Engineer: The target is a DUF4286 domain-containing protein from Pseudomonadota, possibly just one domain of it: MAIIYEVNLKVVQTIAQEYLSWLHDHVNEMLKQTGFLQARVYQDISENEQDVQSACHYIVQYTVATRESLQQYFEHVAPLMRQQGIERFGDKFTATRRILQPI

The starting design is an 88-residue minibinder: DILFKKYKKIDKKIVKVLEKIVKKAKKEGDDSVEAKKLQLKLFMLLAAQSRITKYLAQKAKEKGDKKSYRFFKRELRILYRMLEKQNF

Co-folded model of the target and the binder:
């Protein structure tokens, strides 16, 4: 059964436009990975009480065919993908992740 | 064997990086560039270790070495859980 790999992104507002342009290309690369079937990108417009500085909050939900496909991504591809984001944006973003299953 | 030596070397590196992450968290926030670089280093080590552990499990299975196979399968399950939990 397909699963959802969800990435929650907190991005400093001053670089948000550059980040979104990069994210578009990044999502396209993710969709080339085996078992990554589609992606949906959202801006989280919920009020965030803990922002010390202005931030934009984005959510990317990947539909992934199997847990094994996601494990293969973590083993072989994710290190490079995460390195690219950190090299370009440093401490101006954070990512939290969870894995969801339809019930 | 050379691959099991590498497995052990990476295991020691993982422990050392985890210790550094704990120390850094006490002094600095989790969002610093230095903290993120340590978390990336941990993730890369976990990914490399899972690839090696998968291979060692496969080789143990081919040899009929049930004890080693069981050991590496358990290690692999732990590594997958750790990979899934890395946020940075």

Where does it sit?

Analyst: The binder's second and third helices lie along a helical stretch of the target that includes Glu75, Pro79, Arg82 and Ile86. The binder's C-terminal tail runs beside the target strand carrying Ala95 and Arg97. Every structure and binding change we discuss is a computational prediction, with no experimental observation behind it.

Engineer: Each trial is compared with the best design so far, the incumbent. The first makes three mutations: V33L in helix 2, and L76R and Y80F in helix 3.

Analyst: The set is favored by the calculation and becomes the incumbent. Binder Leu76 had no lasting contact, whereas Arg76 forms salt bridges with the target's Glu68 and Glu75, and its backbone hydrogen-bonds to Gln71. Binder Phe80 gives up the tyrosine's hydrogen bond to target Glu75 and settles against Leu70, Gln71, Phe74 and Ile99, a largely nonpolar patch. Leu33 meets target Gly90 and Asp91, as valine did.

Elsewhere, binder Ser50 gains hydrogen bonds to target Gln71 and Glu75, while binder Lys54 and Glu84 lose their salt bridges to Glu75 and Arg67, respectively. The mutations arrive together, so none can claim the gain alone.

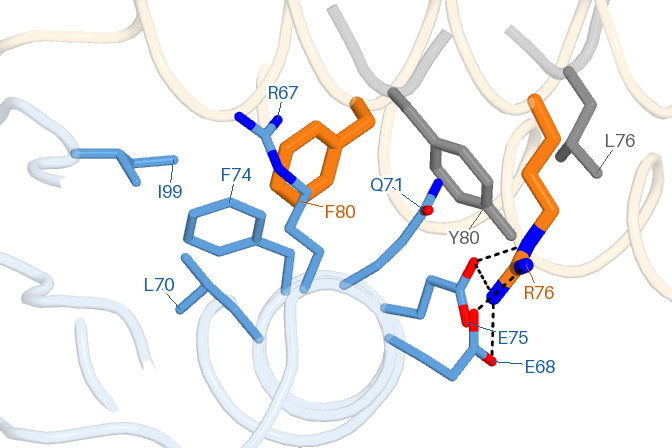
Y80F and L76R, with old side chains in gray, new ones in orange, and target residues including Glu68, Phe74 and Glu75 in blue. These views use one predicted model apiece and draw its polar contacts as dashes; the text counts only contacts that most of the models share.

Engineer: What about F43M in helix 2, together with F80P and L83W in helix 3?

Analyst: The calculation strongly disfavors them, and the variant has no reliable placement on the target. In the incumbent, binder Phe43 rests against target Ala78, Pro79 and Arg82, while Phe80 and Leu83 both touch target Phe74. Proline tends to break helices and tryptophan may be too bulky, but there are no new contacts to test either idea.

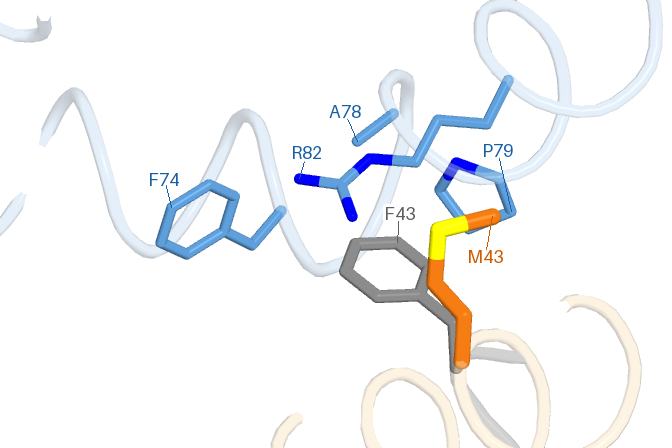
F43M, with the variant laid onto the earlier design's pose, beside target Phe74, Ala78, Pro79 and Arg82.

Engineer: And E84M alone, in helix 3?

Analyst: This mutation is favored, so it joins the incumbent. Binder Glu84, already without its salt bridge, touched only target Ile99. Met84 reaches Tyr5, Phe74, Arg97 and Arg98 as well. A flexible, uncharged side chain probably suits this recess better than a carboxylate, which is costly to bury unpaired. Binder Phe43 also gains contact with target Phe74, though binder Arg77 now sits near the similarly charged target Arg67.

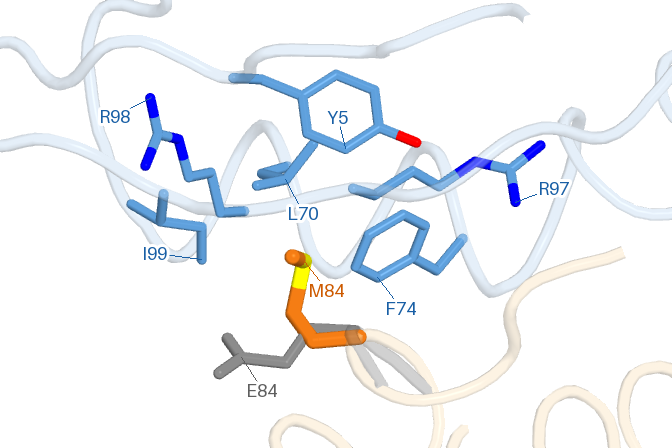
E84M among target Tyr5, Leu70, Phe74, Arg97, Arg98 and Ile99.

Engineer: How does K54R, in helix 2, fare?

Analyst: The calculation is indifferent, and Lys54 stays. In the incumbent this binder lysine pairs with target Glu68, and arginine makes the same salt bridge. Either positive side chain seems to serve.

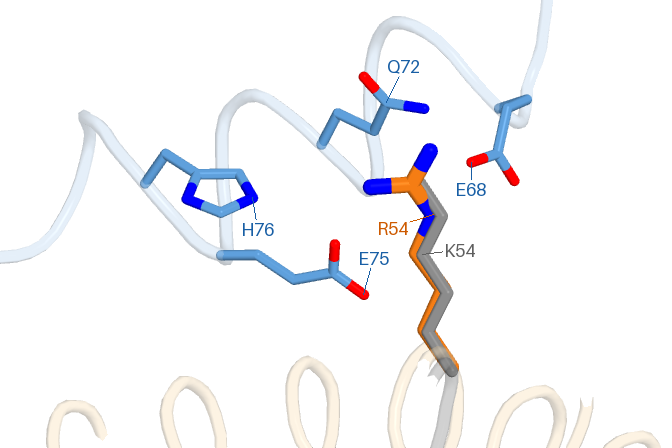
K54R near target Glu68, Gln72, Glu75 and His76.

Engineer: Q39K is in the same helix. What happens there?

Analyst: It is neither favored nor disfavored, so it is not kept. Neither glutamine nor lysine at binder position 39 holds a contact with the target, which presumably leaves the added charge without a partner.

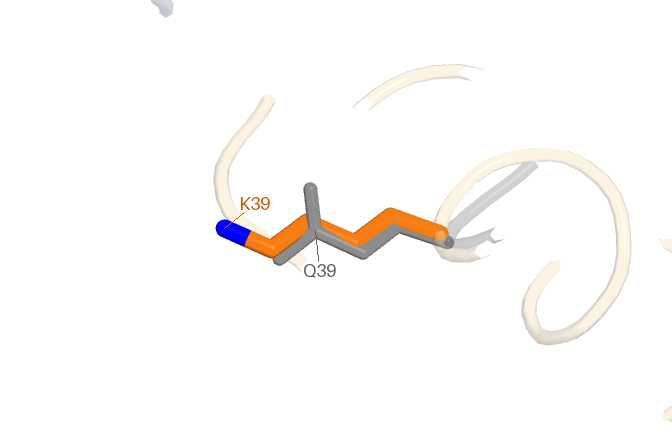
Q39K, with no target residue near enough to draw.

Engineer: Next come L33I and L40V in helix 2, with F80E in helix 3.

Analyst: That combination is heavily disfavored by the calculation. Binder Glu80 keeps contact with target Gln71 but loses Arg67, Leu70, Phe74 and Ile99, and it puts negative charge near Glu75. The shorter Val40 still meets target Gln83 and Ile86 but no longer reaches Arg82. Ile33 stays at target Gly90 and adds Asp91, while binder Lys36 loses some packing. Replacing the ring with a repelled acid is a plausible cause, though this trial does not isolate it.

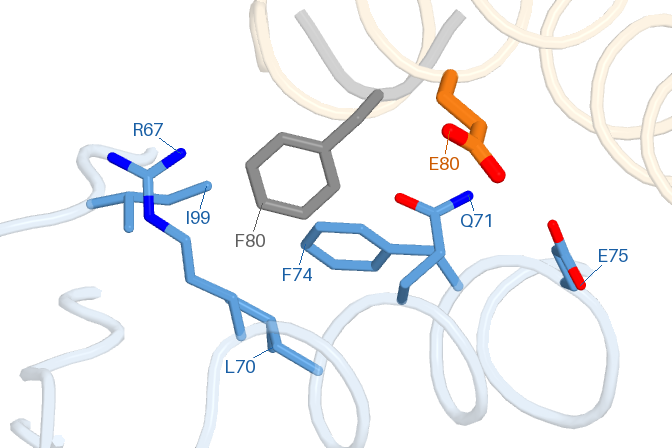
F80E beside target Arg67, Leu70, Gln71, Phe74, Glu75 and Ile99.

Engineer: What does L83M do by itself?

Analyst: It comes out about level, and the incumbent stands. Methionine at binder position 83 touches target Phe74 just as leucine does, so either nonpolar side chain appears adequate. In the tail, binder Gln86 and Asn87 lose hydrogen bonds to target Arg82 and Arg97, respectively, at no evident cost.

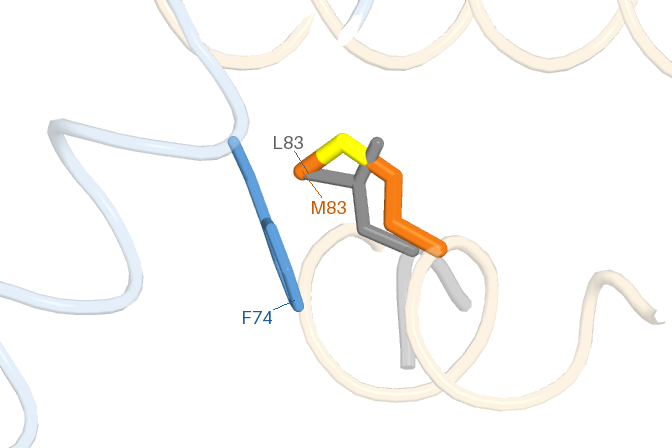
L83M next to target Phe74.

Engineer: And R76M?

Analyst: The calculation disfavors it by a wide margin. Binder Arg76 bridged target Glu68 and Glu75, whereas Met76 only grazes Gln71. Other contacts go too: binder Ser50 loses its hydrogen bond to target Gln71, Phe43 loses Phe74, and Phe80 loses Leu70. Binder Lys54 pairs with Glu75 again, evidently without compensating. Methionine is long but uncharged, so this single mutation suggests that arginine's charged, hydrogen-bonding end is what matters between these glutamates.

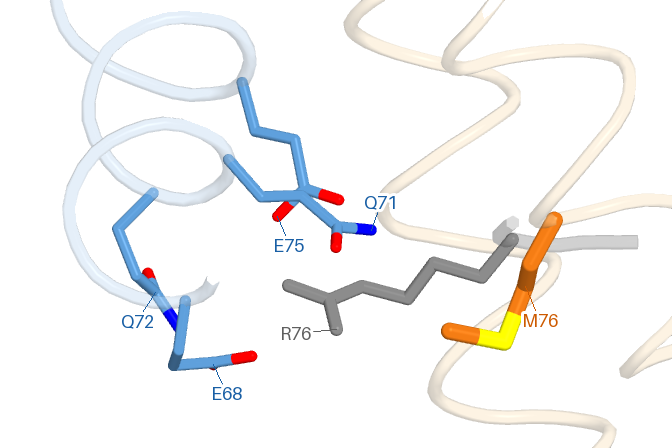
R76M near target Glu68, Gln71, Gln72 and Glu75.

Engineer: Suppose A47S and K54R in helix 2 are combined with K66E in helix 3.

Analyst: The calculation has no real preference, so none is carried forward. Binder Ala47 rested against target Glu75, and Ser47 instead hydrogen-bonds to the backbone of Phe74 and Glu75. Arg54 here leans on target Gln72 in place of bridging to Glu68. Binder position 66 stays off the interface. The new hydrogen bonds bring no net gain, perhaps because they only replace bonds to water.

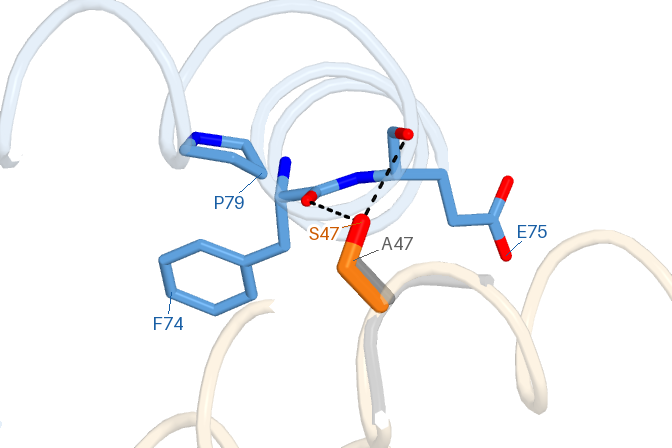
A47S beside target Phe74, Glu75 and Pro79.

Engineer: What about F72Y, in helix 3?

Analyst: The prediction is essentially unchanged, and Phe72 remains. Neither ring at this binder position engages the target, so the added hydroxyl has no apparent role in the interface.

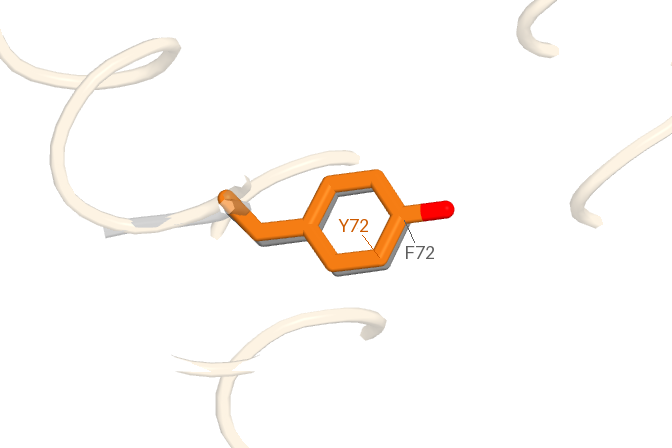
F72Y, with no target residue within drawing range.

Engineer: Now take L40D, R76Q and F80N together.

Analyst: They are sharply disfavored, and the calculation cannot place the binder with confidence. The mutations remove binder Leu40, which lay against target Arg82, Gln83 and Ile86, along with the salt bridges of Arg76 and the ring of Phe80. Losing two nonpolar anchors and a charged one at once could well undo the interface, but their shares cannot be separated.

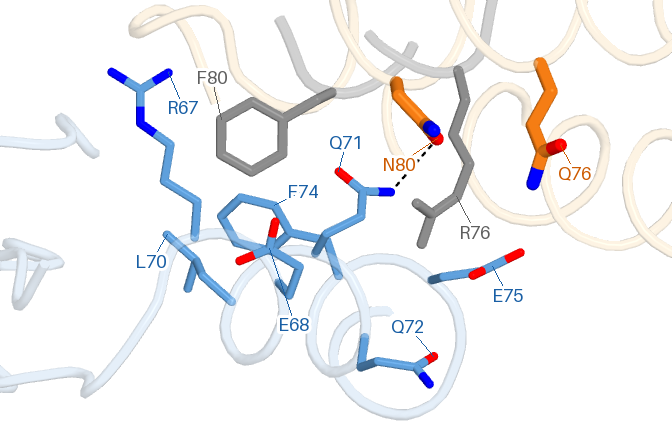
F80N and R76Q, with target residues including Glu68, Leu70, Phe74 and Glu75.

Engineer: K12E reverses a charge in helix 1. What is the result?

Analyst: It is neutral in the calculation and is not adopted. Binder position 12 has no persistent target contact with either charge, which likely explains the indifference.

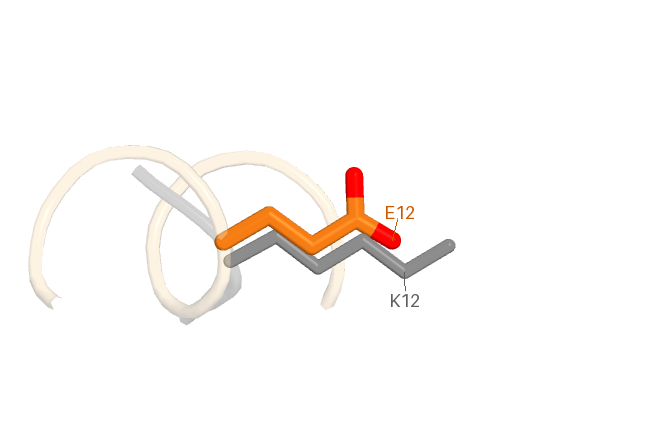
K12E, with no target residue close enough to show.

Engineer: And K66E without the other mutations?

Analyst: The calculation again leans neither way, so Lys66 stays. This binder residue remains out of contact with the target as lysine or glutamate, consistent with the earlier combination.

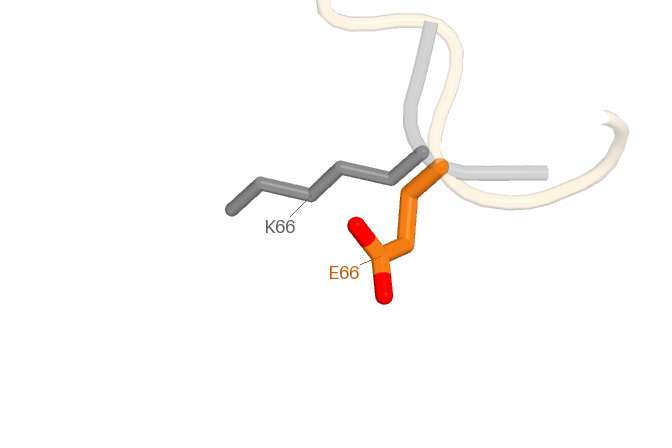
K66E, with no nearby target residue to draw.

Engineer: How about D31R, in the loop before helix 2, with L33W and R76N?

Analyst: This variant is greatly disfavored by the calculation. Binder Asp31 only brushed target Asp91, and Arg31 now meets Thr94. Trp33 adds target Ile86 to its contact with Gly90. Asn76, however, hydrogen-bonds to target Gln71 without either salt bridge. Binder Ser50 loses its bond to Gln71, and Phe80 loses Ile99. The resemblance to R76M points toward the missing arginine, although the other mutations may contribute.

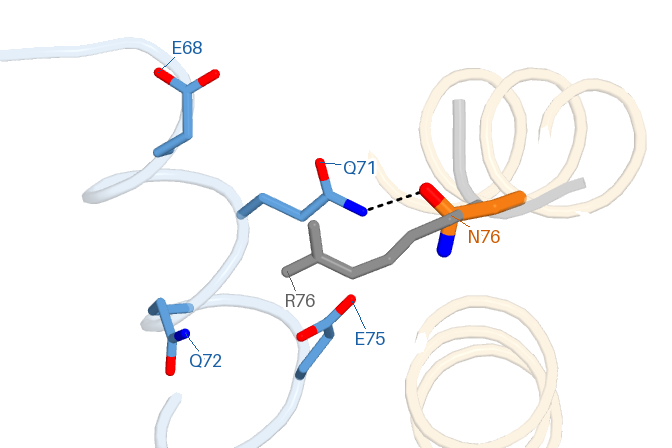
R76N near target Glu68, Gln71, Gln72 and Glu75.

Engineer: What does F43H do?

Analyst: The calculation disfavors it, and Phe43 is retained. Binder His43 still touches target Phe74, Ala78 and Pro79, and it adds a hydrogen bond to the Phe74 backbone, but it loses Arg82. Binder Met44 also loses target Gln83, and the tail's hydrogen bonds rearrange. The larger, less polar phenyl ring probably covers this surface better, outweighing the new bond.

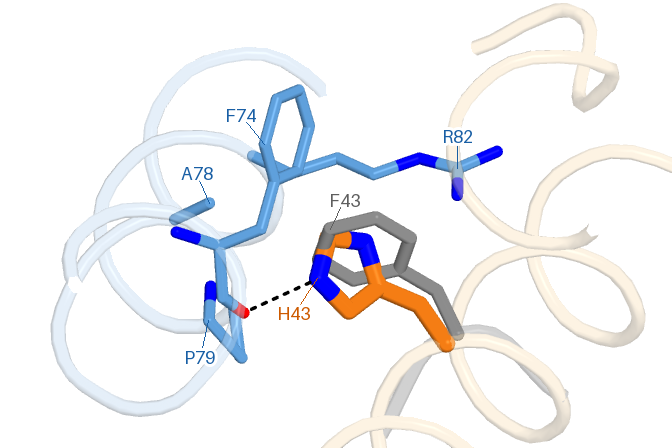
F43H against target Phe74, Ala78, Pro79 and Arg82.

Engineer: And L33F and F80Y, with Q86S in the tail?

Analyst: The set is disfavored, leaving the incumbent in place. Binder Phe33 extends from target Gly90 to Ile86 and Asp91. Tyr80 keeps most of the phenylalanine's contacts but loses target Leu70. Ser86 holds the backbone hydrogen bond to target Arg97 and drops the one to Arg82. A hydroxyl may fit the nonpolar patch less well, but the contacts do not settle which mutation is responsible.

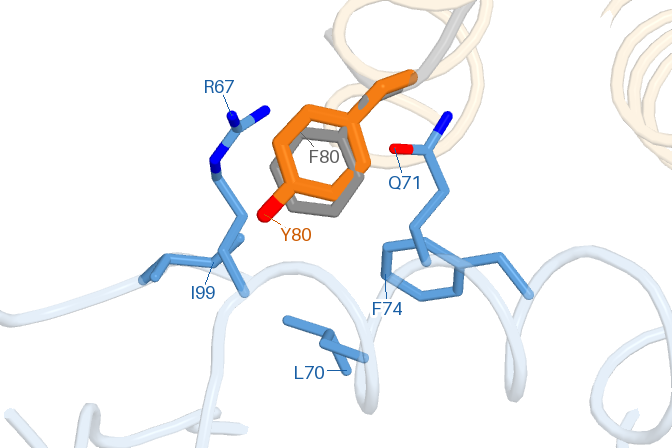
F80Y beside target Arg67, Leu70, Gln71, Phe74 and Ile99.

Engineer: Which design comes out best overall?

Analyst: The one carrying V33L, L76R, Y80F and E84M. The calculation strongly favors it over the start and is confident in its interface. Its sequence is: DILFKKYKKIDKKIVKVLEKIVKKAKKEGDDSLEAKKLQLKLFMLLAAQSRITKYLAQKAKEKGDKKSYRFFKRERRILFRMLMKQNF

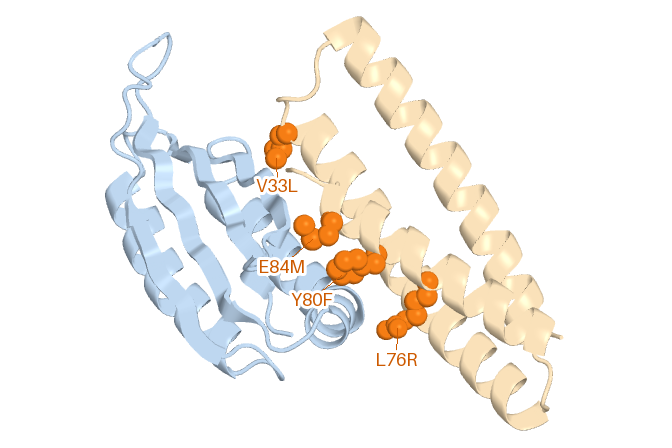
The final complex, with the target in pale blue, the binder in pale orange and the side chains that differ from the start as orange spheres.

Engineer: So what does this target want from a binder?

Analyst: The predictions favor arginine at binder position 76, pairing with target Glu68 and Glu75, and nonpolar side chains around target Phe74. There, single mutations support methionine over glutamate at 84 and phenylalanine over histidine at 43, while leucine or methionine serves at 83. Phe80 and Leu40 also look like anchors, though they change only in combinations, and Leu33 has no demonstrated advantage of its own.

Lysine or arginine suits binder position 54, and the mutations at 12, 39, 66 and 72 make little difference. Binder Lys36 and the tail supply hydrogen bonds to the target's backbone between Gly90 and Arg97. The predictions argue against removing the charge at 76, placing proline or small polar or acidic residues at 80, and giving up nonpolar coverage for an extra hydrogen bond.